# Reading an antibody interface against a resolvase

Our target is the N-terminal domain of a bacterial resolvase: MFRAGLYARVSTDDQQTMPLQIRALREYTVRRGWMIALQVKEIGSGASERQLREKLLEAARRREIDVVLVWRLDRWGRSVADLLATLQELEHLGVGFVSLTEALDL

Our starting binder is an antibody Fv: VH: QVQLQQSGGGSVKPGGSLKLSCSASGFTVSNDIMSWVRQTPEKRLEWVASMSHDGKTLYPDTVKGRFTISRDTVKNIVYLQMSSLRSEDTAMYYCVRHYGDKSYWGQGTTVTVSS VL: DVLLTQTPLSLPVSLGEQASISCRSSQSLDLFLAKFVIEWYLQKPGQSPKLLIYKDSFRASGVPDRFSGSGSGTDFTLKISRVEAEDLGIYYCFQSFELPPTFGGGTKLEIK

Computed backbone of the complex, before any changes:
Amino acid sequence: MFRAGLYARVSTDDQQTMPLQIRALREYTVRRGWMIALQVKEIGSGASERQLREKLLEAARRREIDVVLVWRLDRWGRSVADLLATLQELEHLGVGFVSLTEALDL
Amino acid sequence: QVQLQQSGGGSVKPGGSLKLSCSASGFTVSNDIMSWVRQTPEKRLEWVASMSHDGKTLYPDTVKGRFTISRDTVKNIVYLQMSSLRSEDTAMYYCVRHYGDKSYWGQGTTVTVSS
Amino acid sequence: DVLLTQTPLSLPVSLGEQASISCRSSQSLDLFLAKFVIEWYLQKPGQSPKLLIYKDSFRASGVPDRFSGSGSGTDFTLKISRVEAEDLGIYYCFQSFELPPTFGGGTKLEIK
């Protein structure tokens, strides 16, 4: 079975949308028949460091997940450099990346 | 050592029932995804059931409603209850543990469905 | 359902030769960055299937480096650089990316 790591992030001003984000991610995994191996929820301002995202990267390094699933790209990375660096690490580890609301042409 | 020891196969007429057992050691069956995969006499492999660590079950349409995967977490056993058996269910049945990027297969149990 | 078509169905080889087995899926991936889908299994005579390759190209623990996997999209390949007697058996590709999980039809590697 394909194992998913879910990452959800909202701002401190928008915490009430977290359940909608989580529901969408979970519904997607049900449609695909994927197992949820790890779910990470993070609350922070837009420029904040993504400390809890590191839990997913560590799970990828331990070969515990097959794909990272996010609602939008800006939930995962806030700069092009950060996004590219983390996606390249996932690729080297054999871990996929899916954004539900955006096409990512890599 | 991780081991999967299977039992419970045999011969049965169409419409009959069998219950396969998969006794696990070296891990706890509720911690991992457990599956049943069958191999037909033509050597084709087919997935027939899975149970996630939280107990969610999945089946292909070919066996849905006839086969039930279950577990006993005290005895550390995974079961496949098969009913309304058909000749096309004749196969070697494997219990499979999914752990990390690895899969561990039991020795197989033969099920023969014939008139 | 995702159909995995393996070719050839039977692959006779001499020991020491290179072998190449193809797996073609009936559907492309529909996920944006979903990669690393295909697993390869070897079933030796009288044994259960054993994992050789996962996520298209990663060797399982204990698998010799003469085995390599490659491919993307709909076309995937398993190569054996120098076939040894212990490599004989039936090879299967497998995907669990789309429900239901499906296996290829198998490729029997046998002595010429």
């Amino acid at each position: 079975m394909f194992r998913a790591g879910l990452y959800a992030r909202v701002s401190t001003d928008d915490q009430q949308t977290m359940p909608l984000q989580i529901r969408a991610l979970r519904e997607y995994t049900v449609r695909r028949g994927w197992m949820i191996a790890l779910q990470v929820k993070e609350i922070g301002s837009g420029a904040s460091e993504r400390q809890l995202r590191e839990k997913l990267l560590e799970a990828a390094r331990r070969r515990e997940i097959d794909v990272v699933l996010v609602w939008r790209l800006d939930r995962w990375g806030r700069s092009v450099a950060d996004l590219l660096a983390t996606l390249q690490e996932l690729e080297h580890l054999g871990v996929g990346f899916v954004s539900l609301t955006e096409a990512l042409d890599l | 050592q991780v081991q999967l020891q299977q039992s419970g196969g045999g011969s049965v007429k169409p419409g009959g029932s069998l219950k396969l057992s998969c006794s696990a050691s070296g891990f706890t069956v509720s911690n991992d995804i457990m599956s049943w995969v069958r191999q037909t006499p033509e050597k084709r492999l087919e997935w027939v059931a899975s149970m996630s660590h939280d107990g969610k079950t999945l089946y292909p349409d070919t066996v849905k409603g006839r086969f039930t995967i279950s577990r006993d977490t005290v005895k550390n056993i995974v079961y496949l209850q098969m009913s309304s058996l058909r000749s096309e269910d004749t196969a070697m049945y494997y219990c499979v543990r999914h752990y990390g990027d690895k899969s561990y297969w039991g020795q197989g149990t033969t099920v023969t469905v014939s008139s | 359902d995702v159909l995995l078509t393996q070719t050839p169905l039977s692959l006779p080889v001499s020991l020491g030769e290179q072998a190449s087995i193809s797996c073609r899926s009936s559907q492309s991936l529909d996920l944006f960055l979903a990669k690393f889908v295909i697993e390869w299994y070897l079933q030796k005579p009288g044994q259960s299937p054993k994992l050789l390759i996962y996520k298209d190209s990663f060797r399982a623990s204990g698998v010799p480096d003469r085995f390599s996997g490659s491919g993307s999209g709909t076309d995937f390949t398993l190569k054996i650089s120098r076939v040894e007697a212990e490599d004989l058996g039936i090879y299967y590709c497998f995907q669990s990316f789309e429900l239901p999980p499906t296996f290829g039809g198998g490729t029997k590697l046998e002595i010429k």

The site joins the target's N-terminal Met1 and Phe2, the loop from Gly33 to Ala37, and a largely hydrophobic stretch from Leu87 to Leu106. Around them lie the charges of Arg3, Arg32, Arg63, Asp66 and Glu91.

Binder residues are marked HC for heavy chain or LC for light chain, numbered sequentially along each chain; unmarked residues are the target's. Every structure here is computed, so every effect on binding is a prediction, not a measurement. Each mutant is made from the baseline, the best design so far, and compared with it.

## 1. LC position 96

Swapping LC serine 96 to asparagine is predicted to leave a weaker binder. The serine, in CDR-L3, rests against Met1. The mutant has no reliable docked structure, so we cannot see what goes amiss.

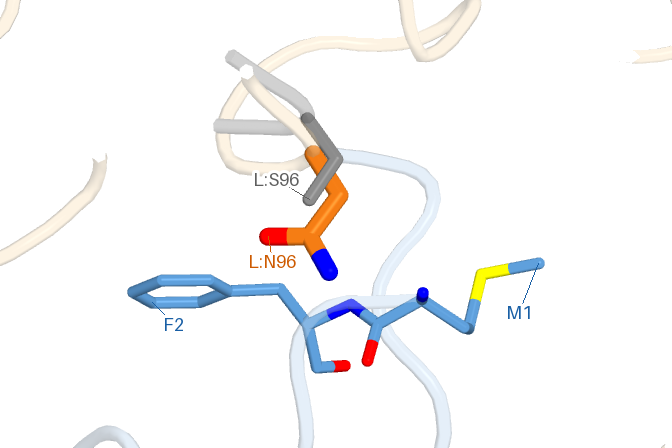
LC serine 96 to asparagine near Met1 and Phe2, with the old side chain gray, the new one orange and target residues blue. Each close-up shows one of several predicted models, with close polar atoms joined by dashes; the text goes by what most predictions agree on, which may be fewer bonds.

## 2. HC position 33 and LC position 58

Changing HC isoleucine 33 to phenylalanine and LC phenylalanine 58 to glutamate seems to hurt predicted binding. The original residues cover Met1 and Met35, and Leu93 and Gly94, respectively. The mutant's placement is uncertain; extra bulk or a charge on a nonpolar patch could be responsible.

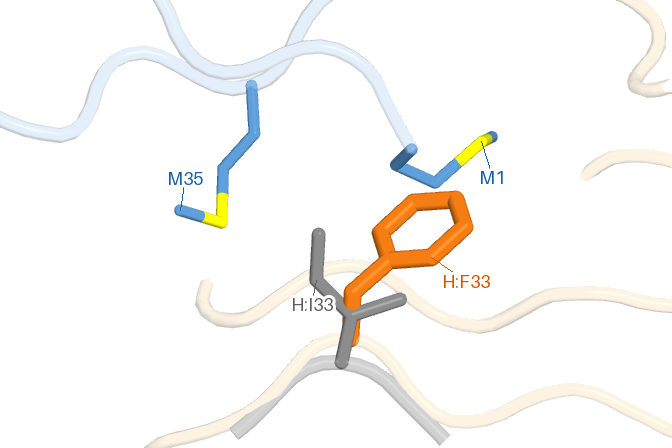
HC isoleucine 33 to phenylalanine, laid onto the earlier pose, with Met1 and Met35.

## 3. LC position 96

In silico, LC serine 96 to aspartate should not alter affinity. The aspartate only grazes Met1 and Phe2, and LC Lys55 loses a hydrogen bond to the Ile65 backbone. Aspartate and asparagine are similar in size, so bulk alone cannot explain their different outcomes.

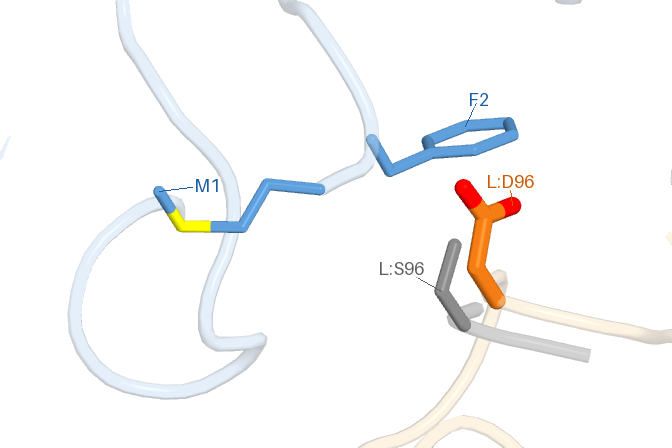
LC serine 96 to aspartate, with Met1 and Phe2.

## 4. LC position 36

Swapping LC phenylalanine 36 to glycine should leave an equally good binder in the model. CDR-L1 gives up the ring's contacts with Glu91, Gly94 and Val95, while LC Leu31 gains Phe2 and Val67, and LC Phe32 gains Phe97. These gains may offset the missing ring and some lost polar contacts in CDR-H3.

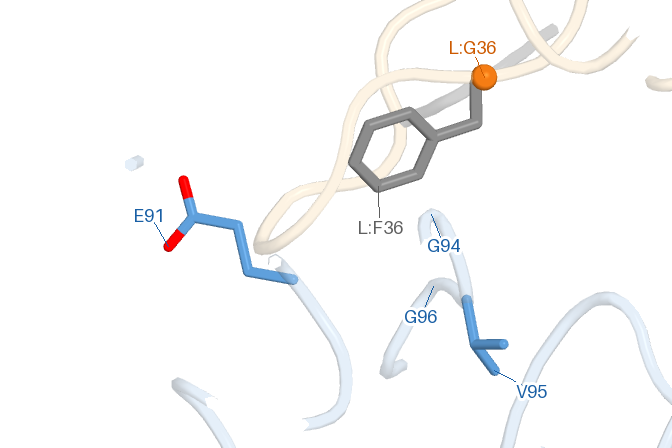
LC phenylalanine 36 to glycine, with Glu91, Gly94 and Val95.

## 5. HC position 98

The HC histidine 98 to tyrosine change seems to do nothing to predicted binding. This CDR-H3 histidine just brushes Met1, and tyrosine finds no lasting contact, so little appears to be at stake.

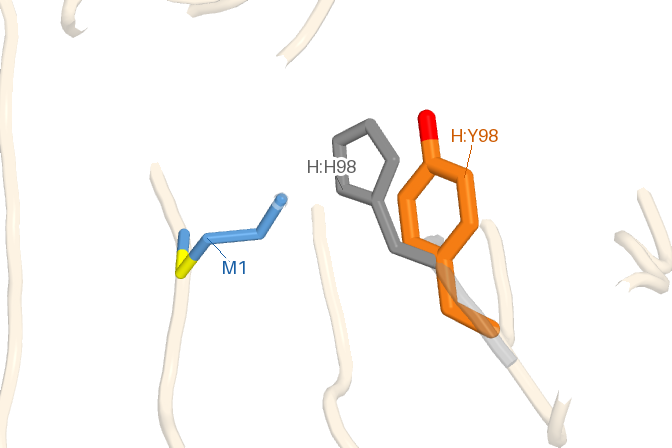
HC histidine 98 to tyrosine, with Met1.

## 6. LC position 35

In silico, LC lysine 35 to aspartate should lower affinity. The CDR-L1 lysine forms a salt bridge with Glu91. Reversing its charge plausibly turns attraction into repulsion, though the mutant's structure is too uncertain to show it.

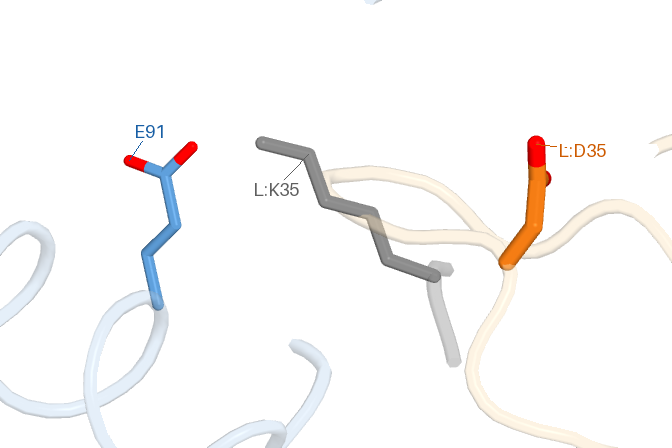
LC lysine 35 to aspartate, with Glu91.

## 7. HC position 53 and LC position 58

Swapping HC histidine 53 to leucine and LC phenylalanine 58 to tryptophan leaves predicted binding about level. The leucine drops a faint contact with Ile36, and the larger CDR-L2 ring trades Leu93 and Gly94 for Arg63. HC Asp101 loses its salt bridge to that arginine, but CDR-L1 gains contacts, perhaps balancing the account.

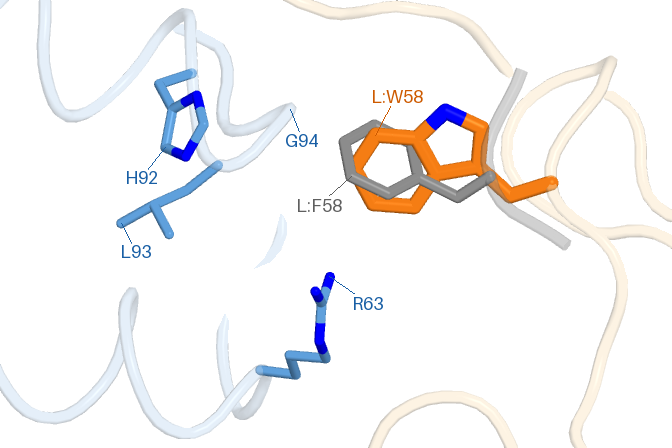
LC phenylalanine 58 to tryptophan, with Arg63, Leu93 and Gly94.

## 8. HC position 99

The HC tyrosine 99 to glycine change seems to help predicted binding. The tyrosine has no persistent target contact, and glycine only skims Arg3. Hydrogen bonds to Arg3 and Arg63 disappear elsewhere, so contacts do not explain the gain; perhaps CDR-H3 settles more easily without the ring. This mutant becomes the baseline.

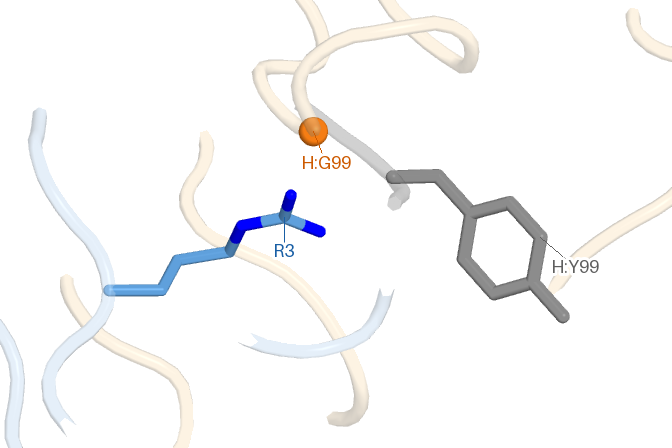
HC tyrosine 99 to glycine, with Arg3.

## 9. LC positions 32 and 36

In silico, LC phenylalanine 32 to glycine with LC phenylalanine 36 to asparagine should lower affinity. The first ring lies against Leu73 and Phe97, the second against Glu91, Gly94 and Val95. Their replacements only brush Leu104 and Gly94. Lost hydrophobic packing is a likely cause, but this mutant cannot apportion it.

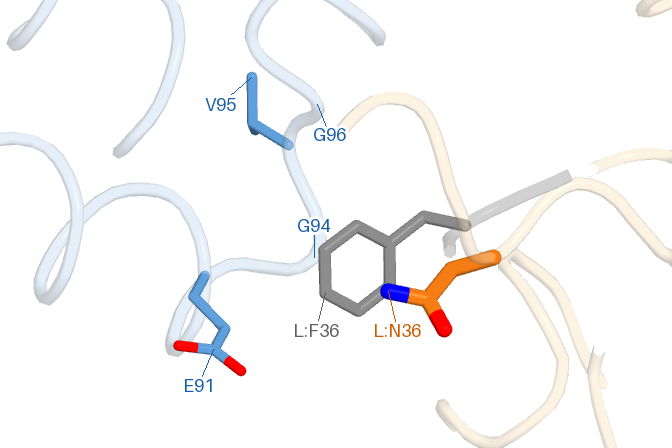
LC phenylalanine 36 to asparagine, with Glu91, Gly94 and Val95.

## 10. LC position 32

Swapping LC phenylalanine 32 to proline is expected to leave an equally good binder. Contact shifts from Leu73 and Phe97 to Leu104. Proline still offers nonpolar surface, so an aromatic ring seems optional here.

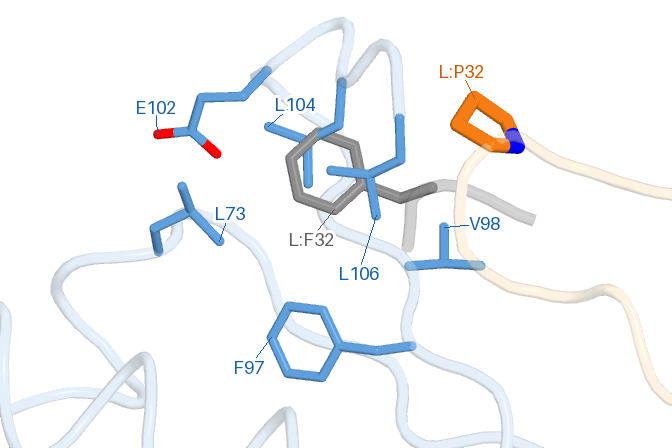
LC phenylalanine 32 to proline, with Leu73, Phe97 and Leu104.

## 11. LC position 34

The LC alanine 34 to isoleucine change seems to make no difference to predicted binding. Alanine just reaches Gly96 and Phe97. Isoleucine presses against both, adds Leu87, Leu90 and Glu91, and makes a backbone hydrogen bond with Phe97. More contact, you see, need not mean a better design.

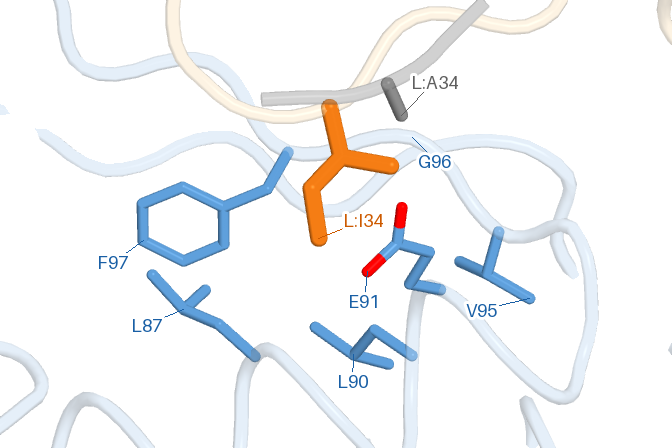
LC alanine 34 to isoleucine, with Leu87, Leu90, Glu91 and Phe97.

## 12. LC positions 31 and 99

In silico, LC leucine 31 to methionine with LC leucine 99 to histidine should raise affinity. LC Leu31 only grazes Val98, whereas the longer, flexible methionine nestles against Trp34, Val67 and Gly96. The histidine keeps its predecessor's contact with Gly33 but releases Arg32, and LC Ser96 gains a hydrogen bond to the Phe2 backbone. The methionine's fit is an attractive explanation, but neither substitution is tested alone. Both enter the baseline.

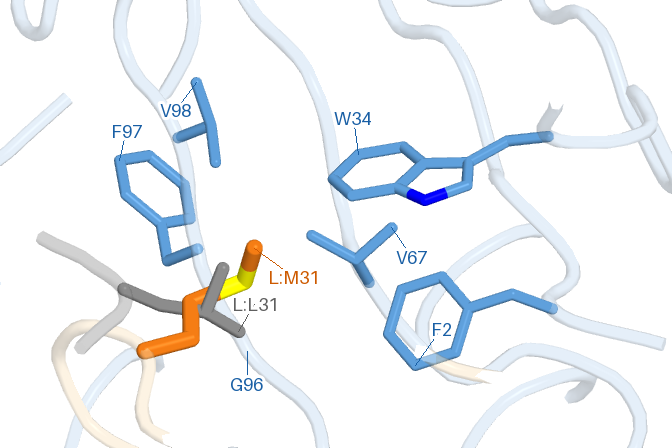
LC leucine 31 to methionine, with Trp34, Val67, Gly96 and Val98.

## 13. LC position 33

Swapping LC leucine 33 to tyrosine leaves computed binding much the same. Tyrosine keeps Leu87, exchanges Phe97 for Leu106, and hydrogen-bonds to Glu91. That looks like an even trade.

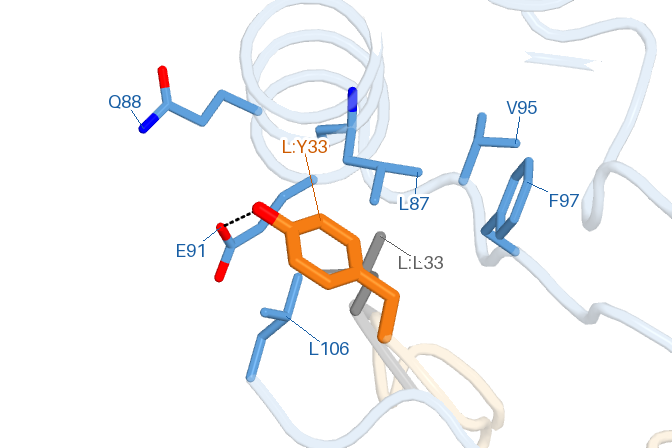
LC leucine 33 to tyrosine, with Leu87, Glu91, Phe97 and Leu106.

## 14. HC position 58 and LC position 97

Changing HC leucine 58 to arginine and LC phenylalanine 97 to leucine seems to hurt predicted binding. The CDR-H2 arginine keeps Gly33 but swaps Met35 for Met1. LC Leu97 retains the ring's partners, Phe2 and Trp34, and its backbone hydrogen bond. Either a charge among methionines or a smaller side chain among aromatics could be costly.

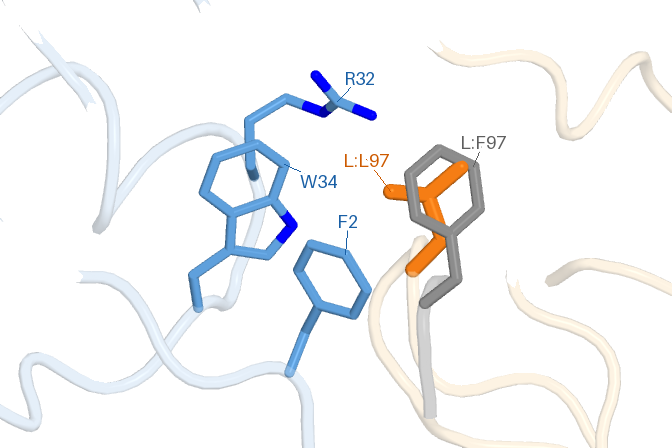
LC phenylalanine 97 to leucine, with Phe2, Arg32 and Trp34.

## 15. HC position 52

In silico, HC serine 52 to threonine should lower affinity. Serine touches Met35, while threonine holds no contact. HC Leu58 also loses Met35, and HC Ser50 loses Met1, although HC His53 picks up Met35. The added methyl may disturb how CDR-H2 sits.

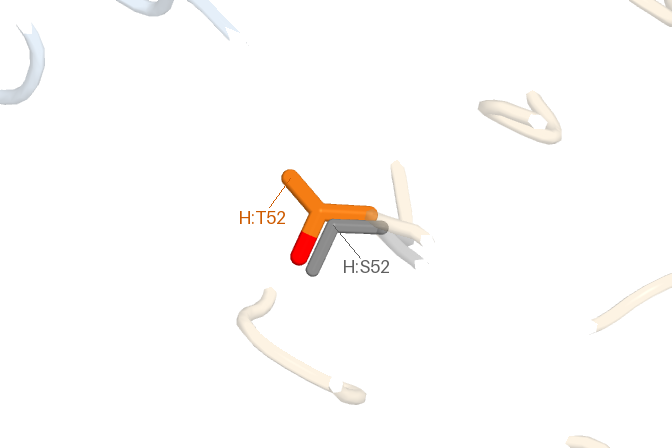
HC serine 52 to threonine, with the old binder laid onto the new pose and no target residue close enough to draw.

## 16. LC position 96

Swapping LC serine 96 to leucine is predicted to leave a weaker binder. In this baseline, serine hydrogen-bonds to the backbones of Met1 and Phe2. Leucine, lacking a hydroxyl, keeps only nonpolar contact with Phe2. Those bonds may matter, though aspartate's earlier tie shows serine is not always required.

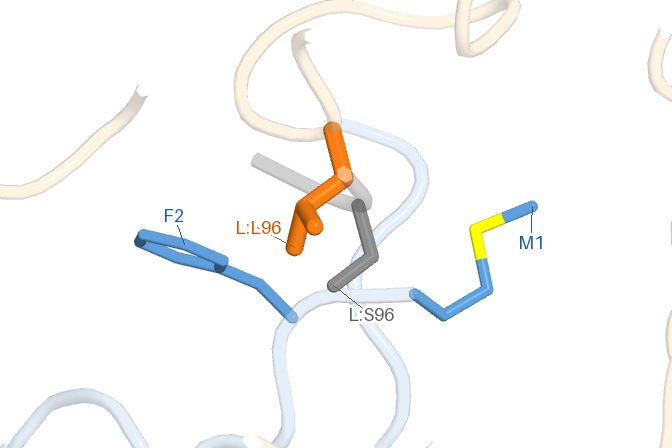
LC serine 96 to leucine, with Met1 and Phe2.

## 17. LC positions 32 and 98

Changing LC phenylalanine 32 to leucine and LC glutamate 98 to tyrosine seems to hurt predicted binding. The leucine touches Leu106 instead of Leu104 and Asp105, and a backbone hydrogen bond with Phe97 is gone. The tyrosine leans on Arg32 but cannot replace the glutamate's salt bridge. Since proline was tolerated at LC 32, the lost charge is a reasonable, unproven suspect.

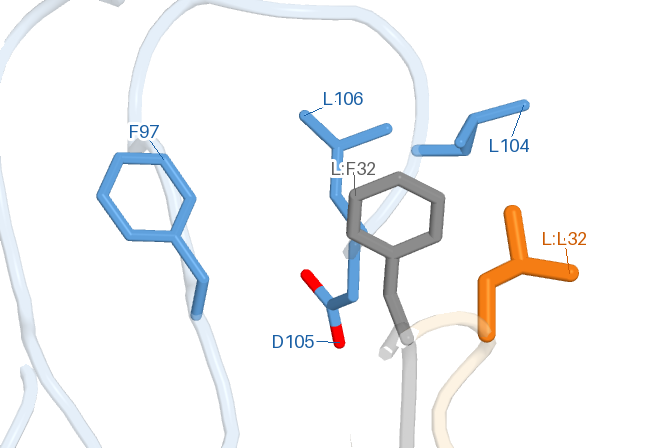
LC phenylalanine 32 to leucine, with Phe97, Leu104, Asp105 and Leu106.

## 18. LC position 36

In silico, LC phenylalanine 36 to asparagine should raise affinity greatly. By now the ring only skims Phe2, and asparagine makes no stable target contact. LC Phe32 gains packing against Phe97, and LC Lys55 no longer sits near the like charge of Arg3. Removing an underused ring may let its neighbors settle. Mutant 9 included this same substitution, but alongside LC Gly32 and on an earlier baseline, so context appears to matter. We carry it forward.

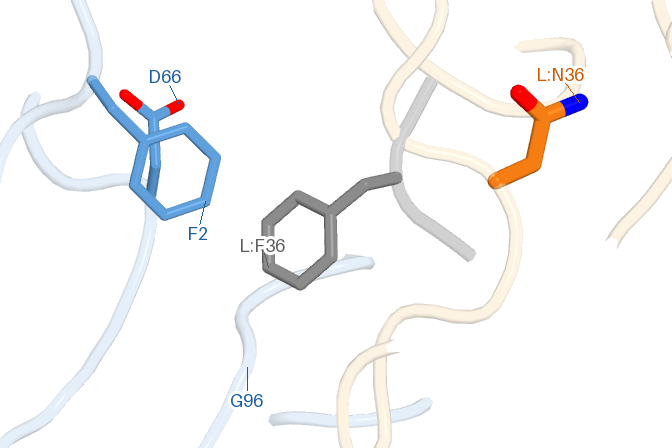
LC phenylalanine 36 to asparagine, with Phe2, Asp66 and Gly96.

## What this target wants

The best design overall is: VH: QVQLQQSGGGSVKPGGSLKLSCSASGFTVSNDIMSWVRQTPEKRLEWVASMSHDGKTLYPDTVKGRFTISRDTVKNIVYLQMSSLRSEDTAMYYCVRHGGDKSYWGQGTTVTVSS VL: DVLLTQTPLSLPVSLGEQASISCRSSQSLDMFLAKNVIEWYLQKPGQSPKLLIYKDSFRASGVPDRFSGSGSGTDFTLKISRVEAEDLGIYYCFQSFEHPPTFGGGTKLEIK

It carries HC Gly99, LC Met31, LC Asn36 and LC His99. Its modeled interface is confident, and it is predicted to bind far better than the start.

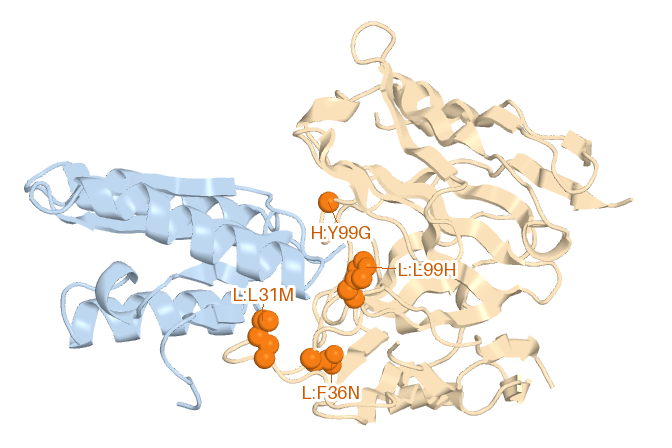
The final complex, with the target pale blue, the binder pale orange and the changed side chains as orange spheres.

The predictions favor a hydrophobic core built largely from the light chain. LC Met31 and LC Phe97 meet Phe2 and Trp34, while nonpolar residues at LC 32 and 33 cover the patch around Phe97. LC Phe58 lies on Leu93 and Gly94. HC Ile33 and HC Leu58 help enclose Met35, and serines suit HC 52 and LC 96.

Around that core, the final model pairs opposite charges: LC Glu98 with Arg32, LC Lys55 with Asp66, and HC Asp101 with Arg63.

The predictions argue against aspartate at LC 35, threonine at HC 52, and asparagine or leucine at LC 96. They give no reward for extra bulk at LC 33 or 34. And at HC 99 and LC 36, where aromatic rings end up doing little, they favor glycine and asparagine, respectively.